# Nanobody substitutions against a Spirochaetia flavodoxin-like protein

The target was a flavodoxin-like domain-containing protein from Spirochaetia.

Target sequence: MGFLLVSYSLTGHVQFLCEIIATRLGCEHLPLAVKRPYPSQGFAKFYRGGRDATFHWPVRLATPIPDLSSFSTVIIATPVWASTVSPPIDSFLRKVDLSQKKVYVVISCSGGDTRRCQQRIHALAKSNGVLGSFLSIDPKEETWERDAQLASFCTAVMQGTIYEEEGSV

Starting nanobody, numbered sequentially along the chain: QVQLVESGGGLVQAGGSLRLSCAASGSIDDIKRIGWYRQAPGKERELVAAIFILTGGTYYADSVKGRFTISRDNAKNTVYLQMNSLKPEDTAVYYCAARLFSSRKKYWGQGTQVTVSS

Structure prediction before any mutation:
């Protein structure tokens, strides 16, 4: 049973989560890069990243996409940009066929609104369903108690079962 | 907010069939998935089947694969669980639950009893 973790991270929080996940699963990790990197600061970061995400414009990936046939399970890790999925992950999902794969999602978001991001990923994955979403909301408030939730997520991934994230009320 | 109302439980002989219904109301457009869970006496509540609203994709626990079918009637905002070839170990209270895109909260119905006699 093969696991592939596909991620995009600009500021490092998604990368941090992915390092934990890859260690727990012993999985292959594909960090996406784009041919024209986004600025990390300033007005251009806000304008260009927000524009591409808002309009779902495809971006050119620098990372070669491997043959997915050996992976039964794919984990998609993305920040939320402009209330939706990051453009590199959007472009990846458009280029691959995940219809026969188990799909899990990891989302990092400031401010708590992941709805449109989740909806976009669910629609693009074309799988039988996204079996679980791990939501890292407001990373500045992250605590070590989140480690137990992440371990539970990884257990569901290993078992191929639906992840039952505990919600606030 | 979402409200869920289950119906269709009852008593049935082993090998028989039942169809459960889960009618949803409220913030229906925000529903990510609806699942059927069951809780047998002295056991933890377990997910048996789910349907993902955007894609129509389905999930089944191994214990019910090939016997249970989950489906949705979009016009009635209702999810069904067709339970065939029922076994005494399927005896439980069955609950439907909705998971939303905008909330981590799970919204539960009140449950319906299914009893399978041998």
């Amino acid at each position: 049973m093969g696991f592939l973790l596909v991620s995009y991270s600009l500021t490092g929080h998604v990368q941090f989560l992915c390092e934990i996940i890859a260690t727990r699963l012993g999985c292959e990790h594909l960090p996406l890069a784009v041919k024209r990197p986004y600025p990390s600061q300033g007005f251009a970061k806000f304008y260009r990243g927000g524009r591409d995400a808002t309009f779902h414009w495809p971006v050119r990936l620098a990372t070669p996409i491997p043959d997915l046939s050996s992976f039964s399970t794919v984990i998609i890790a993305t920040p939320v940009w402009a209330s939706t999925v990051s453009p590199p992950i959007d472009s990846f999902l458009r280029k691959v066929d995940l219809s026969q794969k188990k799909v899990y999602v990891v989302i990092s978001c400031s401010g708590g609104d992941t709805r449109r991001c989740q909806q976009r990923i669910h629609a693009l994955a074309k799988s039988n369903g996204v079996l679980g979403s791990f939501l890292s909301i407001d990373p500045k408030e992250e605590t070590w108690e989140r480690d137990a939730q992440l371990a539970s997520f990884c257990t569901a991934v290993m078992q191929g079962t639906i992840y039952e994230e505990e919600g606030s009320v | 907010q979402v409200q869920l109302v289950e119906s269709g439980g009852g008593l049935v002989q082993a090998g028989g069939s039942l169809r459960l219904s889960c009618a949803a109301s409220g913030s229906i457009d925000d529903i990510k998935r609806i699942g059927w869970y069951r809780q047998a006496p002295g056991k933890e509540r377990e997910l048996v089947a789910a349907i993902f609203i955007l894609t129509g994709g389905t999930y089944y626990a191994d214990s019910v694969k090939g016997r249970f079918t989950i489906s949705r009637d979009n016009a009635k905002n209702t999810v069904y669980l067709q339970m065939n070839s029922l076994k005494p170990e399927d005896t439980a209270v069955y609950y439907c639950a909705a998971r939303l895109f905008s909330s981590r909260k799970k919204y539960w119905g009140q449950g319906t009893q299914v009893t399978v006699s041998s």

All structures and effects on binding were computed predictions, not measurements.

1. R104P with K105R, both in the binder's CDR3, was predicted to be neutral. R104 had hydrogen-bonded to the backbone of target L135 but sat near the like charge of target R146. Proline removed both interactions, so the loss and the relief may have cancelled. Position 105 only grazed the target's C-terminal loop with either side chain. The starting design remained the reference, the best design so far and the parent of the next mutant.

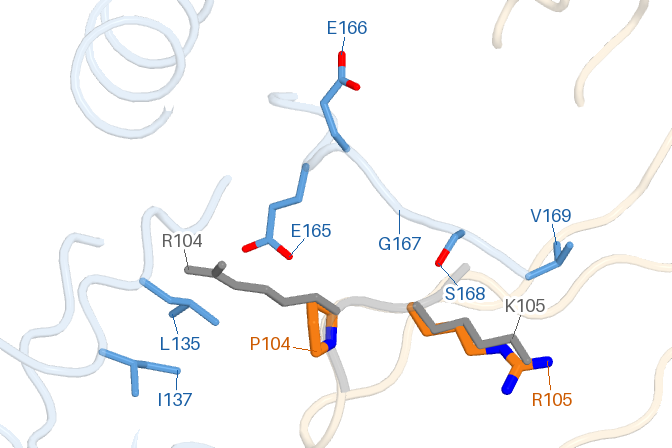
R104P and K105R near target L135 and E165 to V169, with old side chains gray, new ones orange and target residues blue. The close-ups each come from a single predicted structure, whose polar contacts are dashed; the text goes by what most predictions agree on, which may be fewer bonds.

2. D29N in CDR1 with S102N in CDR3 was expected to hurt binding. S102 had rested against target R115, while D29 had only brushed target Q119 on the same helix. The mutant could not be placed reliably on the target, so the cause remained unclear, and neither substitution was kept.

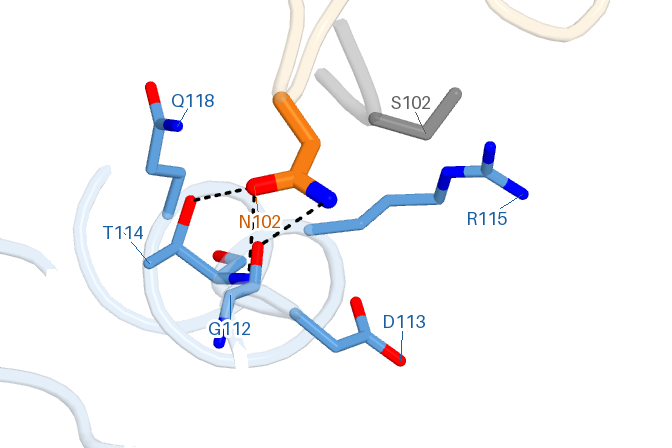
S102N beside target T114, R115 and Q118.

3. G57D in CDR2 with S102Y was predicted to diminish binding, and the reference stood. G57 had lain at the edge of target N128, and S102 against target R115. Larger side chains may have fitted these sites poorly, but the modelled complex was too uncertain to show it.

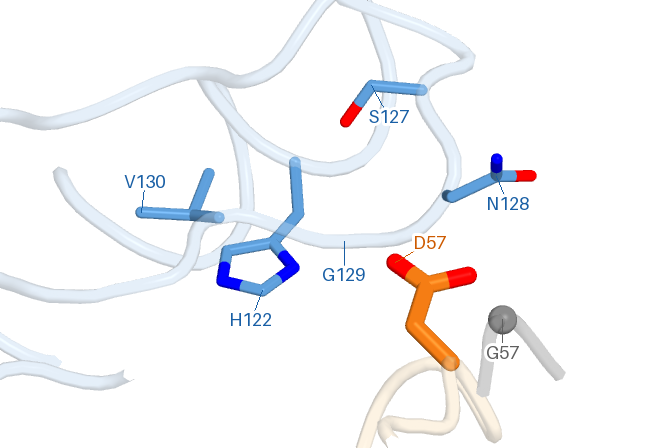
G57D beside target S127, N128 and G129.

4. The triple mutant D30Y, K32L and K106N was predicted to be deleterious and was discarded. In CDR1, D30 had formed a salt bridge with target R115, and K32 had hydrogen-bonded to target Q118 and leaned on target H122. In CDR3, K106 had paired with target E164. Removing three charged contacts at once was a plausible cause, although no dependable binding mode emerged.

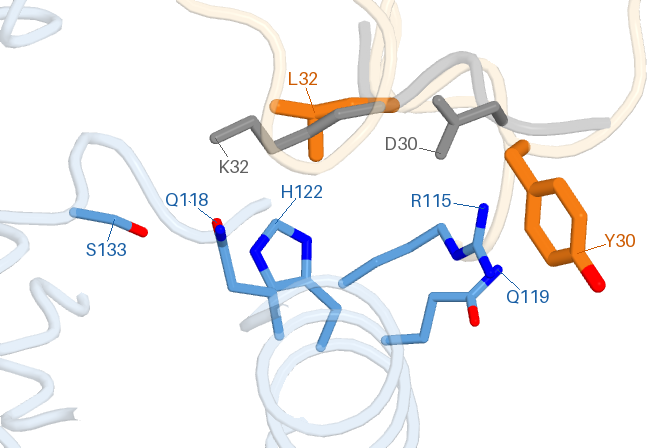
K32L and D30Y with target R115, Q118, Q119 and H122.

5. L54I in CDR2, together with R104P and K105R, was predicted to boost binding. Where L54 had packed against target Q119 alone, I54 also reached target H122 and A123. P104 and R105 made only glancing contact with the target's C-terminal loop. Because that pair had been neutral in mutant 1, the gain probably came from isoleucine, whose branch near the backbone seemed to fit the helix surface better. This mutant became the reference, with all three substitutions.

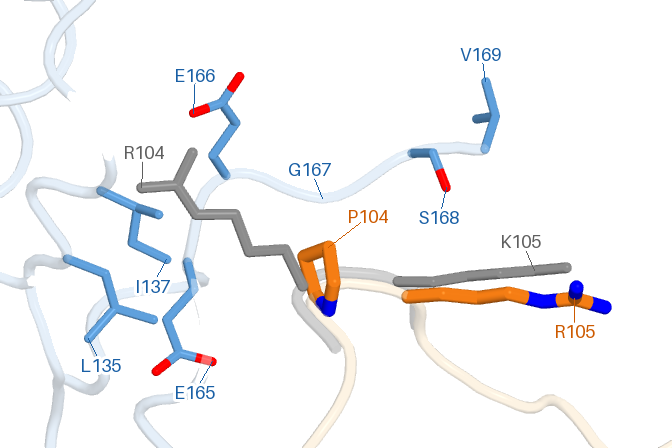
R104P and K105R alongside target E165, E166, G167 and S168.

6. K32E with K106P was predicted to be beneficial. E32 stayed against target H122 but lost the hydrogen bond to target Q118, and P106 gave up the salt bridge to target E164. Elsewhere, binder F101 regained a backbone hydrogen bond to target Q118, P104 settled against target E165, and T58 lost its backbone-to-backbone bond with target N128. Proline may have held CDR3 in a more useful shape, but its effect could not be separated from that of E32. Both entered the reference.

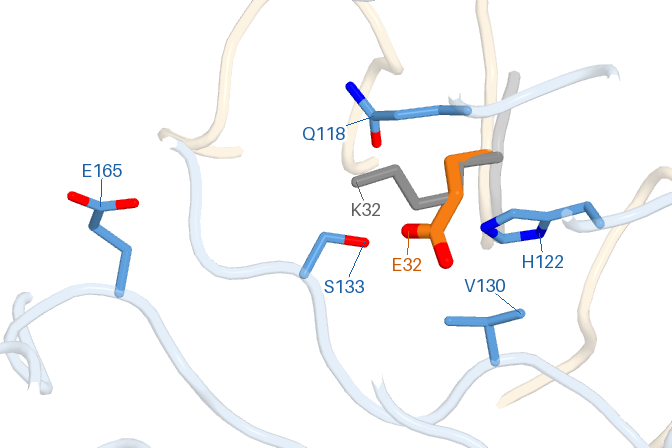
K32E near target Q118, H122 and V130.

7. In CDR3, F101Y with R105N was expected to hurt binding. Y101 kept phenylalanine's packing against target R115, Q118, Q119 and H122, but traded the backbone hydrogen bond to Q118 for a bond to H122. Position 105 stayed peripheral, and binder D30 recovered its salt bridge to target R115. The added polar contacts evidently did not pay, perhaps because the backbone bond mattered more. The reference was unchanged.

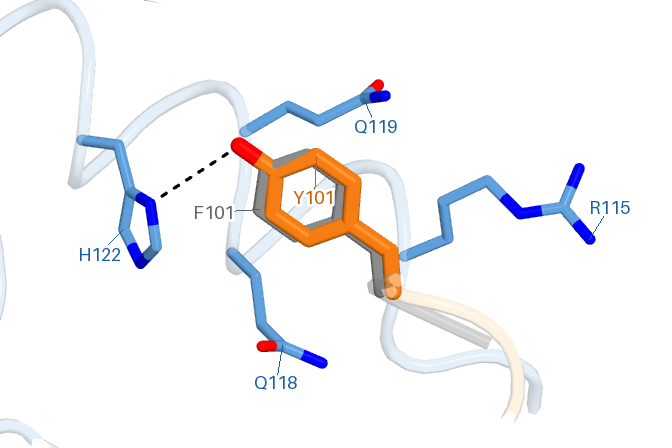
F101Y against target R115, Q118, Q119 and H122.

8. Combining I54L, Y59H and F101L was predicted to diminish binding. Each new side chain covered less of the target: L54 lost target A123, H59 in CDR2 held target I162 but lost T161, and L101 lost target H122. The binder gained hydrogen bonds from R33 and T55 to the backbone of target Y163 and N128, respectively, and a salt bridge from R105 to target E145. These apparently could not replace the lost packing, and the mutant was dropped.

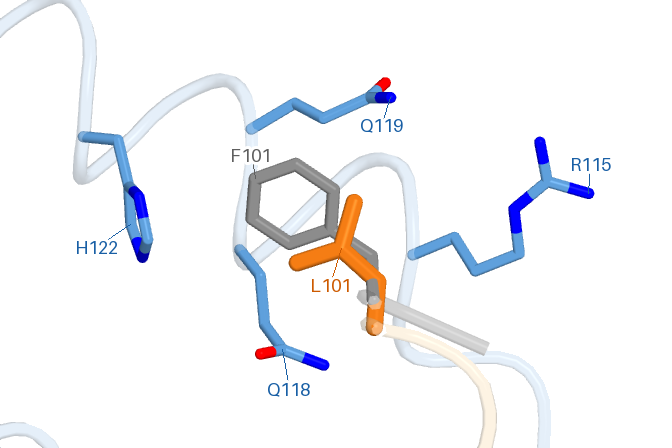
F101L against target R115, Q118, Q119 and H122.

9. G57S with P104N was predicted to be strongly deleterious. S57 bonded to the backbone of target S127 and packed against target N128, while binder T58 lost its backbone bond to N128. N104 kept proline's contact with target E165, adding a hydrogen bond to it and packing against target L135. These mostly richer contacts did not explain the result. Glycine and proline both have unusual backbone preferences, which the loops may have needed, and the reference retained both.

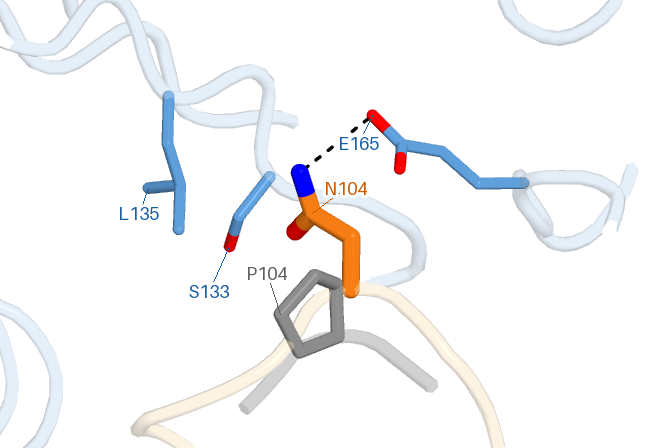
P104N with target S133, L135 and E165.

10. I54V with P104G was expected to hurt binding and was not adopted. V54 still met target H122 and A123 but no longer packed against target Q119, and G104 barely reached target E165. Valine shares isoleucine's branching but is a carbon shorter, so reduced coverage, a more flexible CDR3, or both could have been responsible.

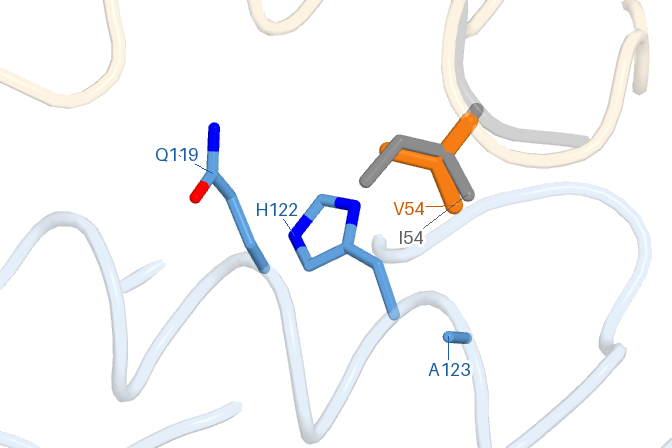
I54V beside target Q119, H122 and A123.

11. F101W, R105K and P106K together were predicted to leave binding about the same. W101 covered the same target helix residues as phenylalanine but lacked the backbone bond to target Q118, and K105 remained marginal. K106 restored the salt bridge to target E164 and bonded to target S168, while binder D30 again paired with target R115. Gains and losses may have balanced, and the reference stayed in place.

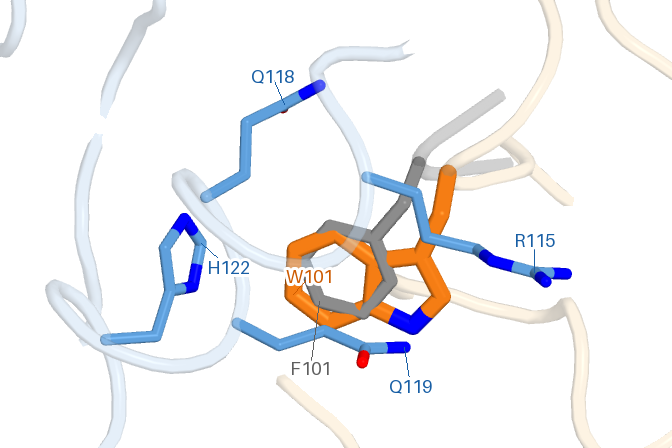
F101W against target R115, Q118, Q119 and H122.

12. E32L with T55H was predicted to diminish binding sharply. E32 had packed against target H122, and T55 in CDR2 had skimmed both that residue and the target loop from S127 to G129. Histidine may have been too bulky there, or leucine ill suited to a polar site. As with L32 in mutant 4, no reliable complex was obtained, but neither mutant tested it alone. Both substitutions were set aside.

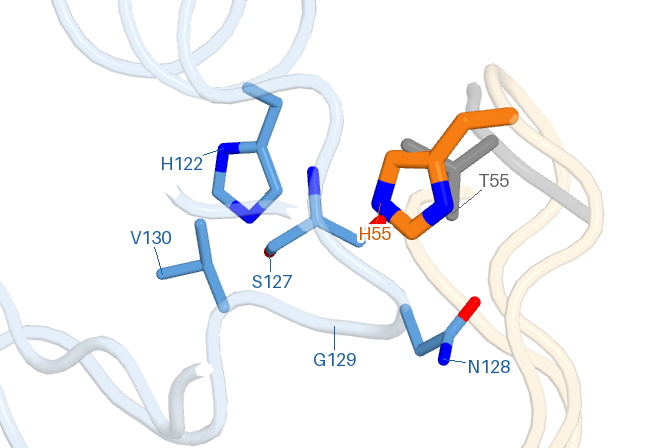
T55H near target H122, S127, N128 and G129.

13. The combination of F101W, P104R and R105K was predicted to be deleterious, leaving the reference as it was. W101 again lacked the backbone bond to target Q118, and K105 had no stable contact. R104 kept the packing against target E165 and bonded to the backbone of target L135, and binder D30 paired with target R115. Comparison with mutant 11 suggested either that arginine was poorer than proline at 104 in this background, or that K106 had offset a cost of the shared substitutions.

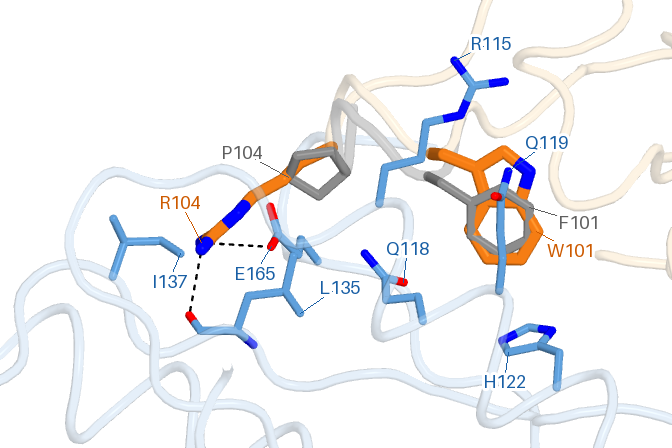
F101W and P104R with target Q118, H122, L135 and E165.

14. E32Q with R99Y was expected to hurt binding severely and was rejected. Q32 preserved the contact with target H122. In CDR3, R99 had lightly touched target Q118, S133 and L135, whereas Y99 only grazed target E164. Binder Y59 also lost its packing against target T161, as did P104 against target E165. These indirect losses suggested that the new ring or the removed charges had shifted the wider interface.

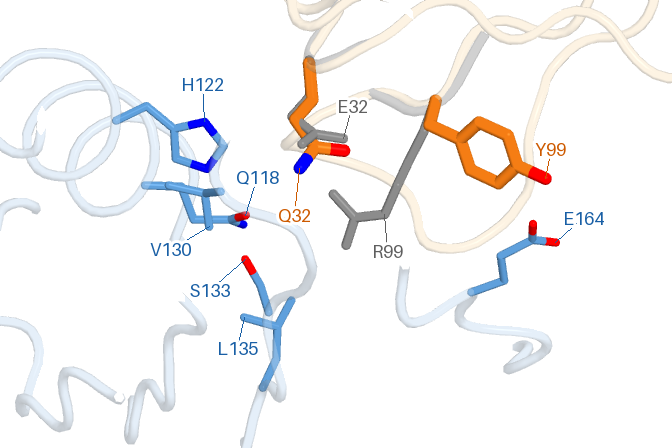
R99Y and E32Q among target Q118, H122, S133, L135 and E164.

15. In CDR2, A50M with F52Q was predicted to be strongly deleterious, and the reference was kept. F52 had covered a largely hydrophobic patch of target G129, V130, L131 and I162, with A50 just reaching I162. Polar glutamine would be a poor substitute for the ring, and methionine might have crowded it. Both explanations were tentative, since the mutant's placement was uncertain.

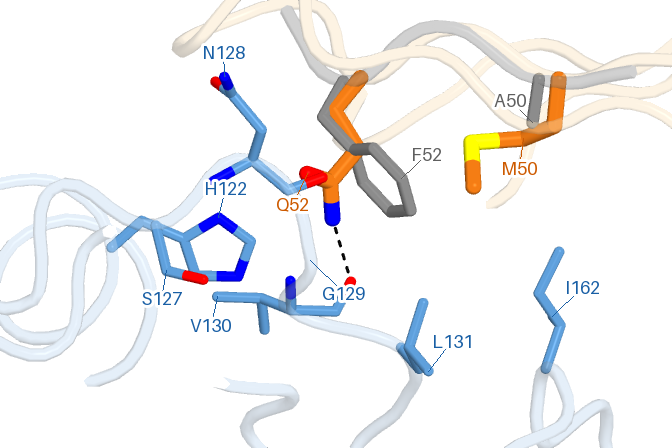
F52Q and A50M facing target G129, V130, L131 and I162.

16. I28T in CDR1 with T58N in CDR2 was expected to help binding. Position 28 had no persistent target contact before or after, and N58 made a backbone hydrogen bond to target N128 just as threonine had. The contacts therefore offered no explanation for the gain. Both substitutions were carried into the reference.

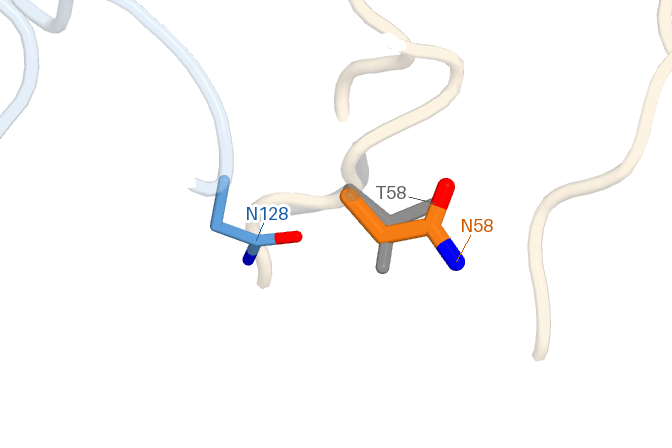
T58N beside target N128.

Mutant 16 was the best design overall, carrying I28T, K32E, L54I, T58N, R104P, K105R and K106P. It was predicted to bind far better than the starting nanobody, with a confidently modelled interface.

Final sequence: QVQLVESGGGLVQAGGSLRLSCAASGSTDDIERIGWYRQAPGKERELVAAIFIITGGNYYADSVKGRFTISRDNAKNTVYLQMNSLKPEDTAVYYCAARLFSSPRPYWGQGTQVTVSS

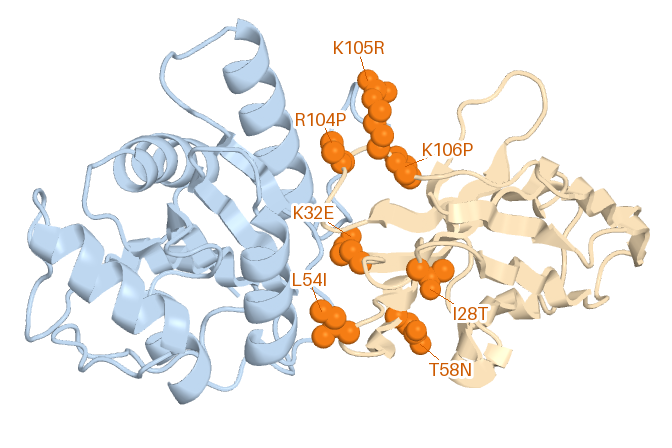
The final complex, with the target pale blue, the binder pale orange and side chains that differ from the start as orange spheres.

The predictions favored broad packing on two parts of the target. Along the target helix from R115 to A123, they preferred isoleucine at binder position 54 and phenylalanine at 101, with its backbone bond to target Q118, supported by binder D30 and E32. On the target loops at G129 to L131 and T161 to I162, they favored the aromatic F52 and Y59, flanked by binder R33 and L47. Around these patches, binder N58 bonded to target N128, while binder Y37, P104, R105 and W108 held the target's tail at E164, E165, G167 and V169, respectively.

The predictions disfavored mutants that shrank the main packing residues or made them more polar, enlarged the small binder residues at 50, 55, 57 or 102, replaced R99 or the established P104, or put leucine at 32. Since these substitutions always came with others, each individual preference remained an inference. Extra hydrogen bonds and salt bridges did not reliably improve predicted binding, and well-fitted nonpolar side chains were the better guide.